An aspartate on a helix of the bacterial sporulation initiation inhibitor Soj lay at the centre of this site, where a nanobody reached it through backbone hydrogen bonds and aromatic side chains. All structures and changes in binding described here were predicted by computation, and none was measured.

Target sequence: MKKIIAVSNQKGGVGKTTTSINLAAGLADKGYQVLLIDLDAQGNATSGLGVYQFSYDMYDVIRGRKSLREIIQPTYREGLSVAPASVQLAGADIEIAEAKHREYFLQKALQEEKEMWDYIIIDCPPSLGLMTLNAFCAADSVLIPVQCEYYALEGLSQLLNTMRLVQKHFHPQLKIEGVLLTMQDARTNLGMEVGEEVRKYFKDKVYQTVIPRNVRLSEAPSHGKAIMDYDARSKGAQAYLQFVEEVDQ

Starting nanobody: EVQLVESGGGLVQPGGSLRLSCAASGFLFKYNHMSWVRQAPGKGLEWIGRIGGYGFTKYNPSLKSLVTISRDNSKNTLYLQMNSLRAEDTATYYCAKRDRYSSDEDPLRNLAYWGQGTTVTVSS

Numbering runs sequentially along each chain, not by an antibody scheme. The aspartate, target D29, met binder G53, Y54 and F56 in CDR2, while CDR1 and CDR3 lay against the target loop from P74 to E78. Each step was compared with the reference, the best design up to that point.

Step 1, F56Y, was predicted to strengthen binding greatly. Both rings rested on target D29, K30, L241 and E245, but tyrosine added a hydrogen bond to the L241 backbone, a plausible source of the gain. Elsewhere, binder R98 gained contact with target G31, and binder R50 lost its bond to the target K30 backbone. This variant became the reference.

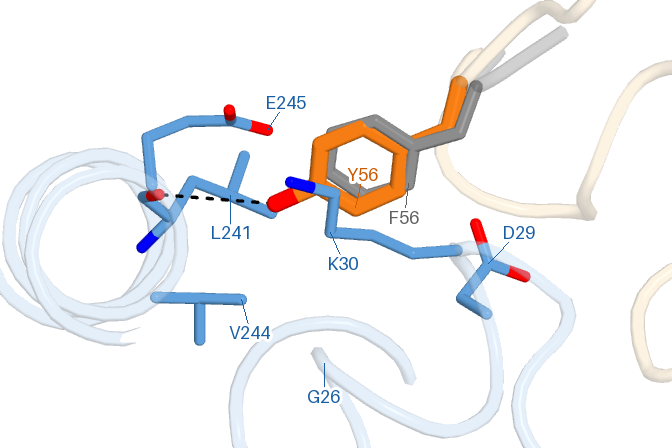
F56Y near target D29, K30, L241 and E245, with the old side chain gray, the new one orange and target residues blue. Each close-up shows one of several predicted models, with close polar atoms joined by dashes; the text counts only contacts that most of the models share.

In step 2, H33Q+R98H, predicted affinity decreased sharply. Binder H33 had hydrogen-bonded to the backbone of target A28, D29 and G31, and binder R98 had formed a salt bridge with target E78. Glutamine kept only a backbone bond to E78, which the shorter, mostly neutral H98 scarcely reached. Either loss could have been responsible.

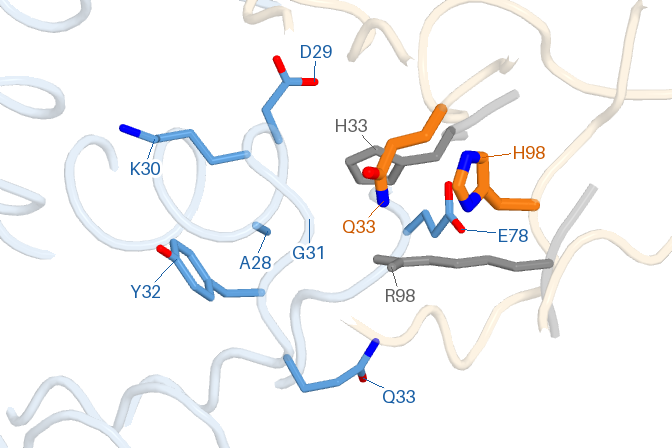
H33Q+R98H beside target A28, D29, G31 and E78.

Step 3, R50D, was predicted to weaken binding greatly. The CDR2 arginine had only grazed target K30 and G31, yet the variant could not be placed reliably on Soj. Such light contacts did not explain the result.

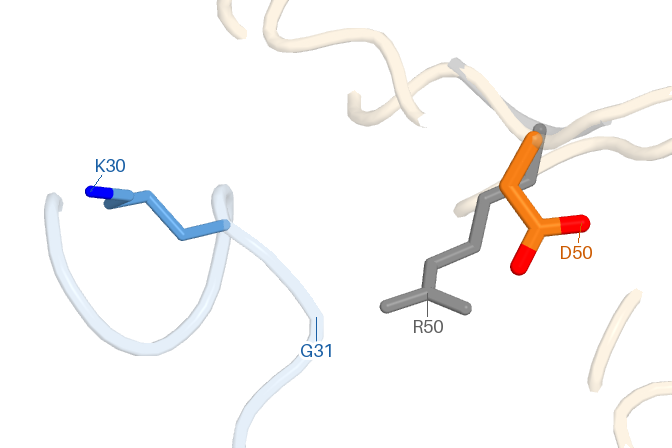
R50D laid onto the earlier pose, near target K30 and G31.

With Y31L+Y54V in step 4, predicted affinity fell steeply. Binder Y31 had lain against target Y76, R77 and D229, while binder Y54 had touched target M228 and L241 and hydrogen-bonded to R77 and D229. No dependable binding mode emerged. The smaller aliphatic side chains offered neither rings nor hydroxyls, but their effects could not be separated.

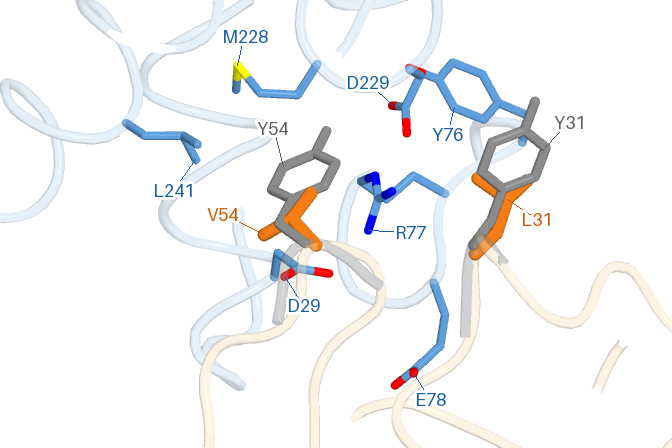
Y31L+Y54V overlaid on the earlier pose, among target D29, Y76, R77, M228 and D229.

Step 5, Y31H, brought a large decrease in predicted affinity. Histidine kept the backbone pairing with target E78 and gained a hydrogen bond to target D229, but gave up the packing on R77 and the bond to K225. This suggested that tyrosine's longer reach was worth more than the new polar contact.

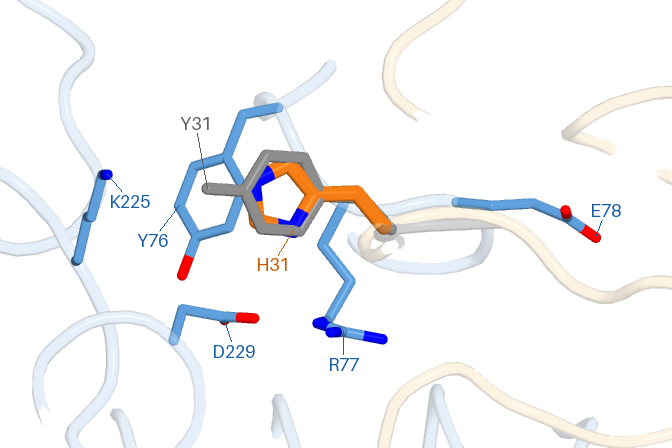
Y31H with target Y76, R77, E78, K225 and D229.

G53Y, in step 6, was predicted to weaken binding severely. The glycine had hydrogen-bonded through its backbone to target D29, and the variant had no trustworthy pose. A backbone so close to the helix probably left no room for a ring.

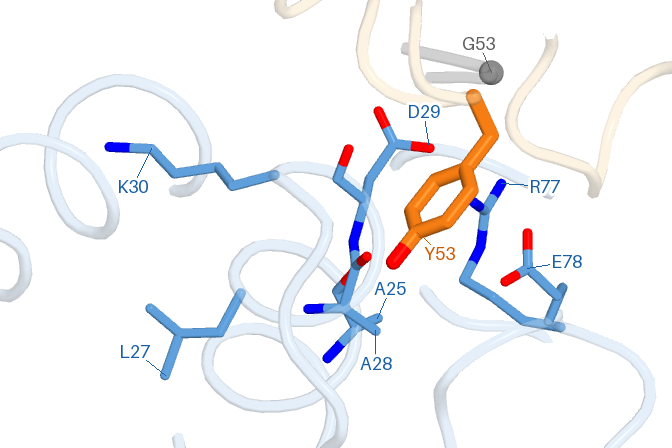
G53Y placed on the earlier pose, near target A28, D29, R77 and E78.

Step 7 combined Y56F+E105R, and predicted affinity increased. Binder E105 in CDR3 had sat near the like charge of target D118. Arginine made a salt bridge there, touched target Q33 and bonded to the target M116 backbone. Binder F56 lost the hydroxyl's bond but added contact with target G26 and V244. This new reference differed from the start only by E105R, so its advantage over the start belonged to that swap, probably through turning repulsion into attraction.

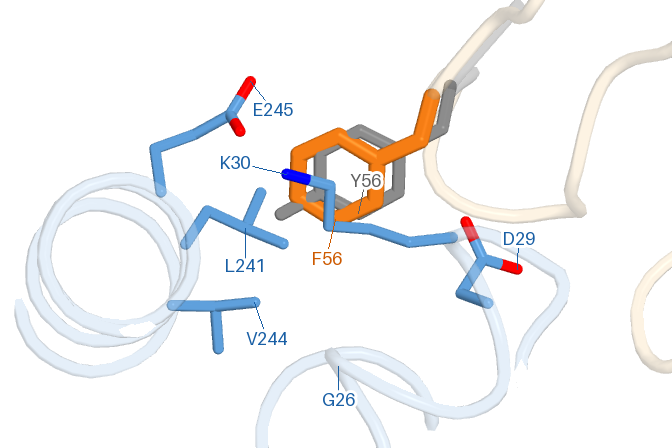
Y56F against target G26, D29, K30, L241, V244 and E245.

After K30N+Y54I in step 8, predicted affinity was essentially unchanged. Binder K30 had only brushed target R77 and D229, and asparagine made no lasting contact. Isoleucine lost the tyrosine's hydrogen bonds to those residues but kept the backbone bond to target D29 and the packing on M228 and L241. Hydrophobic contact therefore seemed sufficient at position 54, at least alongside K30N. Neither swap was kept.

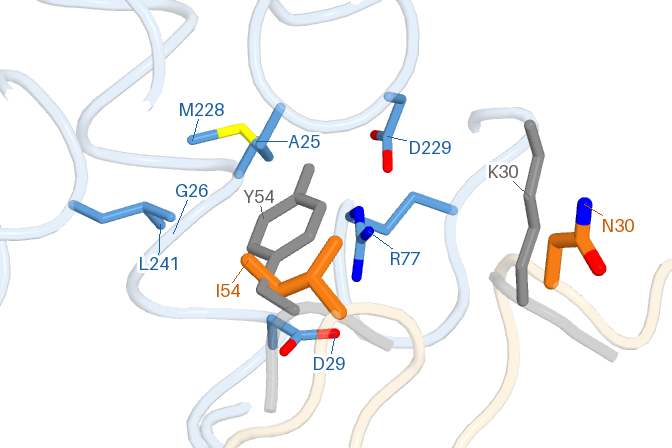
K30N+Y54I near target D29, R77, M228, D229 and L241.

Step 9, F56Y+R105T, was predicted to weaken binding substantially. Short, uncharged threonine lost all of arginine's steady contacts, including the salt bridge to target D118, and this time tyrosine made no bond to the target L241 backbone. Since F56Y alone had been favorable earlier, the loss of binder R105 was the likelier cause.

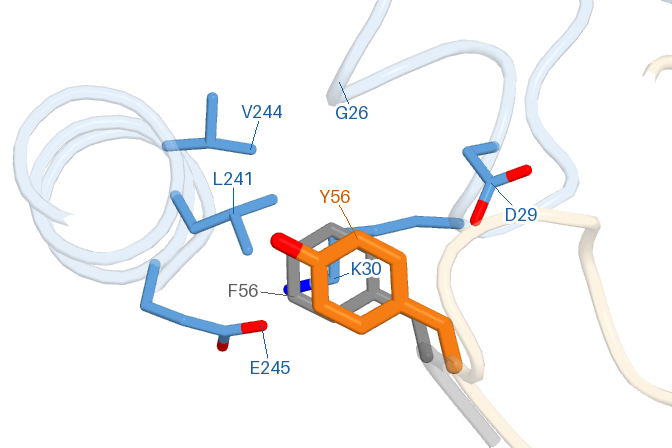
F56Y beside target D29, K30, L241, V244 and E245.

Y54Q+F56R, step 10, lowered predicted affinity markedly. Both binder rings had covered target G26, D29 and L241, and without them the model settled on no reliable complex. Flexible polar side chains probably suited this partly hydrophobic patch poorly, even with target E245 nearby as a possible partner for arginine.

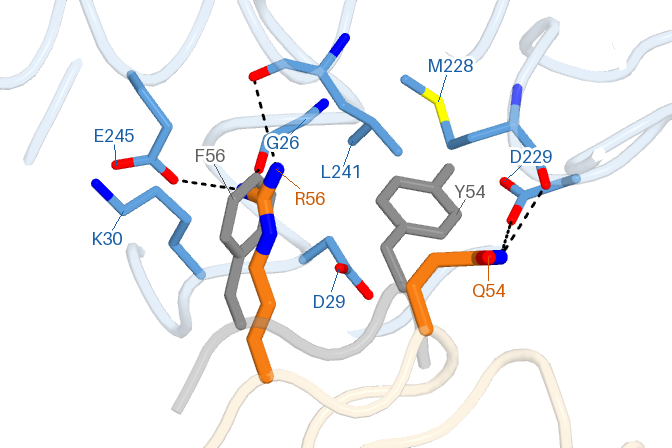
Y54Q+F56R with target D29, M228, D229, L241 and E245.

In step 11, G52Q+F56I was predicted to make binding much weaker. Binder G52 had lain just within reach of target D29, while F56 had spread across the neighboring helices. The variant's placement was uncertain, so crowding by glutamine and loss of the flat ring both remained possible causes.

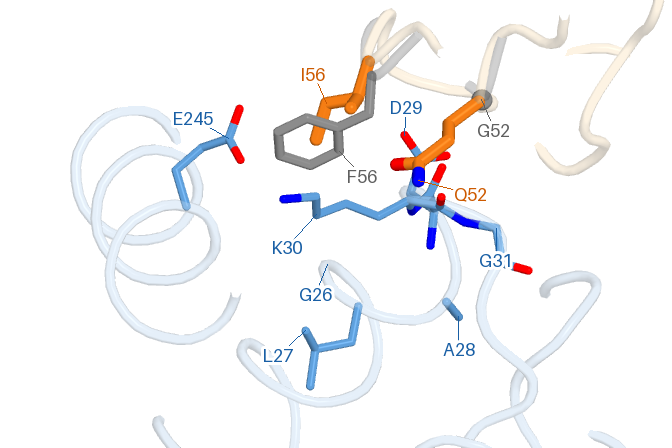
G52Q+F56I superimposed on the earlier pose, near target G26, D29, K30 and E245.

Step 12 was G52M alone, and predicted affinity dropped far below the reference. No convincing pose remained. Glycine had little contact with target D29 to lose, so its value presumably lay in its small size or in the backbone shape it allowed CDR2.

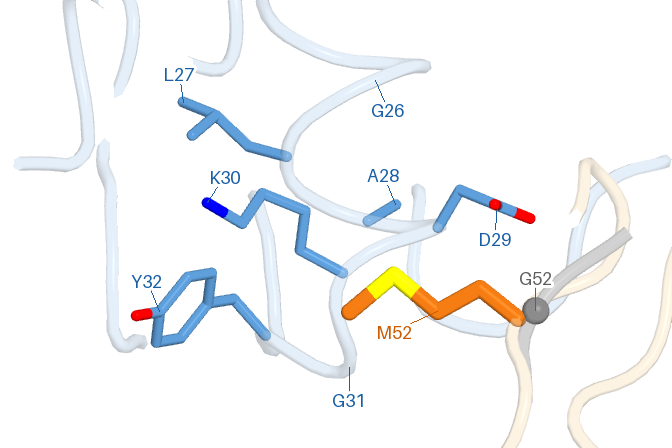
G52M laid onto the earlier pose, alongside target G26 through Y32.

For G52N+Y54K in step 13, the prediction was much weaker binding. The complex could not be modelled with confidence. Asparagine again put a side chain at binder position 52, while lysine would have brought a charge toward target M228, L241 and R77. Either could have disturbed the fit.

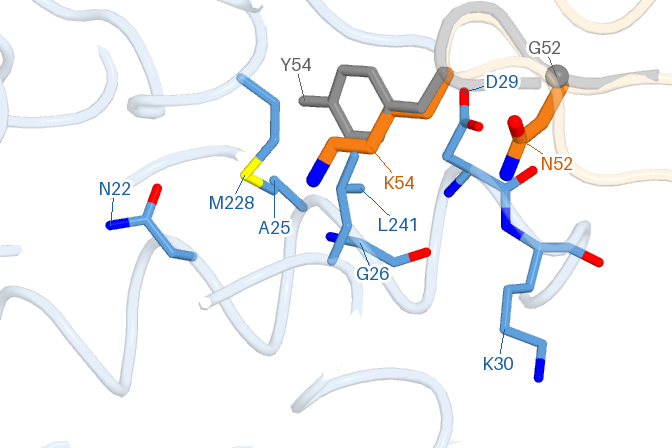
G52N+Y54K on the earlier pose, near target G26, D29, M228 and L241.

Step 14, F56D, caused a steep decrease in predicted affinity. Phenylalanine had covered target L241 and V244, between the acidic D29 and E245. The variant found no secure pose, plausibly because aspartate removed that cover and set a negative charge among like charges.

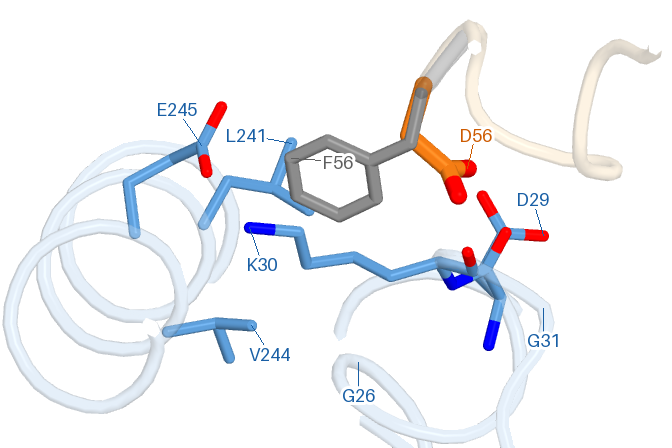
F56D overlaid on the earlier pose, with target D29, K30, L241, V244 and E245.

Y31F+R98N, in step 15, was predicted to weaken binding considerably. Phenylalanine kept the backbone pairing with target E78 but lost the hydrogen bond to target K225 and the contact with R77. Asparagine replaced the E78 salt bridge with a hydrogen bond, and binder H33 and R100 also lost contacts. The polar network around E78 appeared to loosen, though neither swap was tested alone.

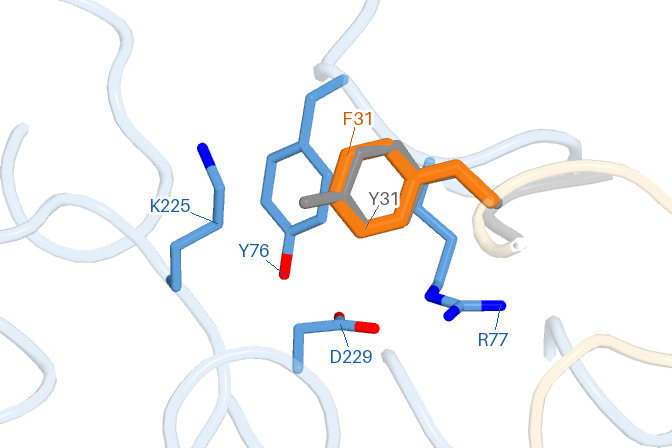
Y31F among target Y76, R77, K225 and D229.

Step 16 paired Y31D+G52N, and predicted affinity decreased greatly. No reliable arrangement was found. Aspartate would have put a negative charge where the ring had met target D229, but losing binder G52 might have been enough by itself.

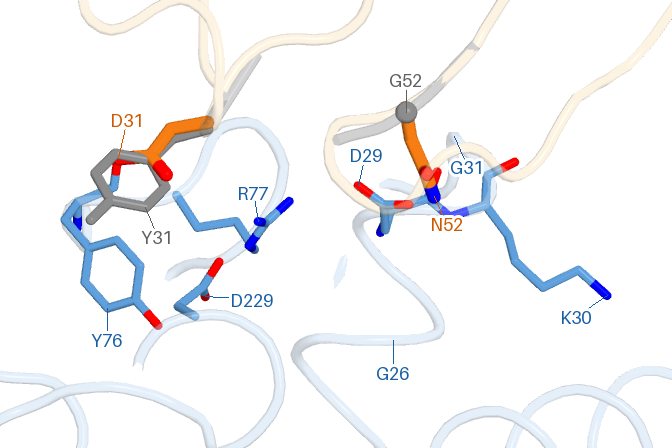
Y31D+G52N set on the earlier pose, near target D29, Y76, R77 and D229.

In step 17, H33I+R50H was predicted to strengthen binding. Isoleucine gave up histidine's side-chain hydrogen bonds but kept the backbone bond to target E78 and, unlike the earlier glutamine, still packed against target D29, G31 and E78. Binder H50 preserved arginine's bond to the target K30 backbone, and binder R98 regained packing on target G31. Packing may thus have mattered more than polarity at position 33, although the contacts did not clearly explain the gain or assign it to one swap. Both were carried forward.

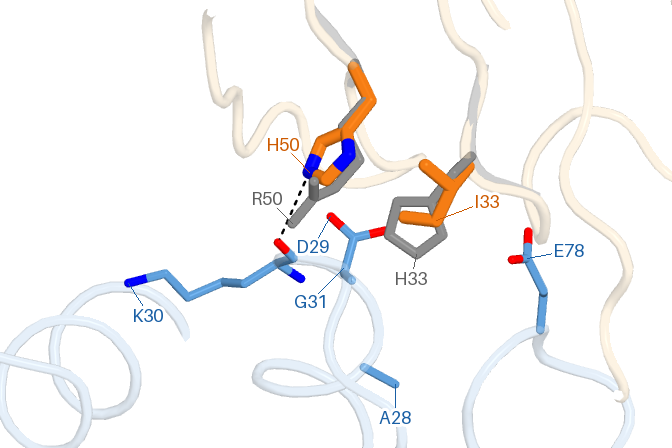
H33I+R50H beside target A28, D29, K30, G31 and E78.

That variant ranked highest in the series. It carried H33I+R50H+E105R relative to the start and was predicted to bind far more strongly, with a confidently modelled interface. Its R105 still paired with target D118 and now bonded to the backbone of target E115 and W117.

Final nanobody: EVQLVESGGGLVQPGGSLRLSCAASGFLFKYNIMSWVRQAPGKGLEWIGHIGGYGFTKYNPSLKSLVTISRDNSKNTLYLQMNSLRAEDTATYYCAKRDRYSSDRDPLRNLAYWGQGTTVTVSS

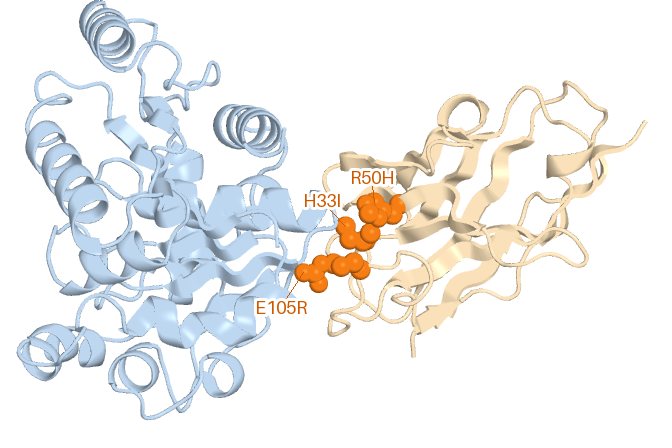
The final complex, with Soj pale blue, the nanobody pale orange and side chains that differ from the start as orange spheres.

Overall, the predictions favored a binder with glycines at 52 and 53, bringing the CDR2 backbone close to target D29, and hydrophobic side chains over the adjacent helices. That meant tyrosine or possibly isoleucine at 54, and phenylalanine or tyrosine at 56. Around target E78 they favored tyrosine at binder position 31, a well-packed isoleucine or histidine at 33, and arginine at 98. Histidine or arginine suited position 50 beside the target K30 backbone, and arginine suited 105 opposite target D118. They argued against added bulk at 52 or 53, smaller side chains at 31 or 98, charged or small polar residues at 54 and 56, and acidic residues at 50 or 105.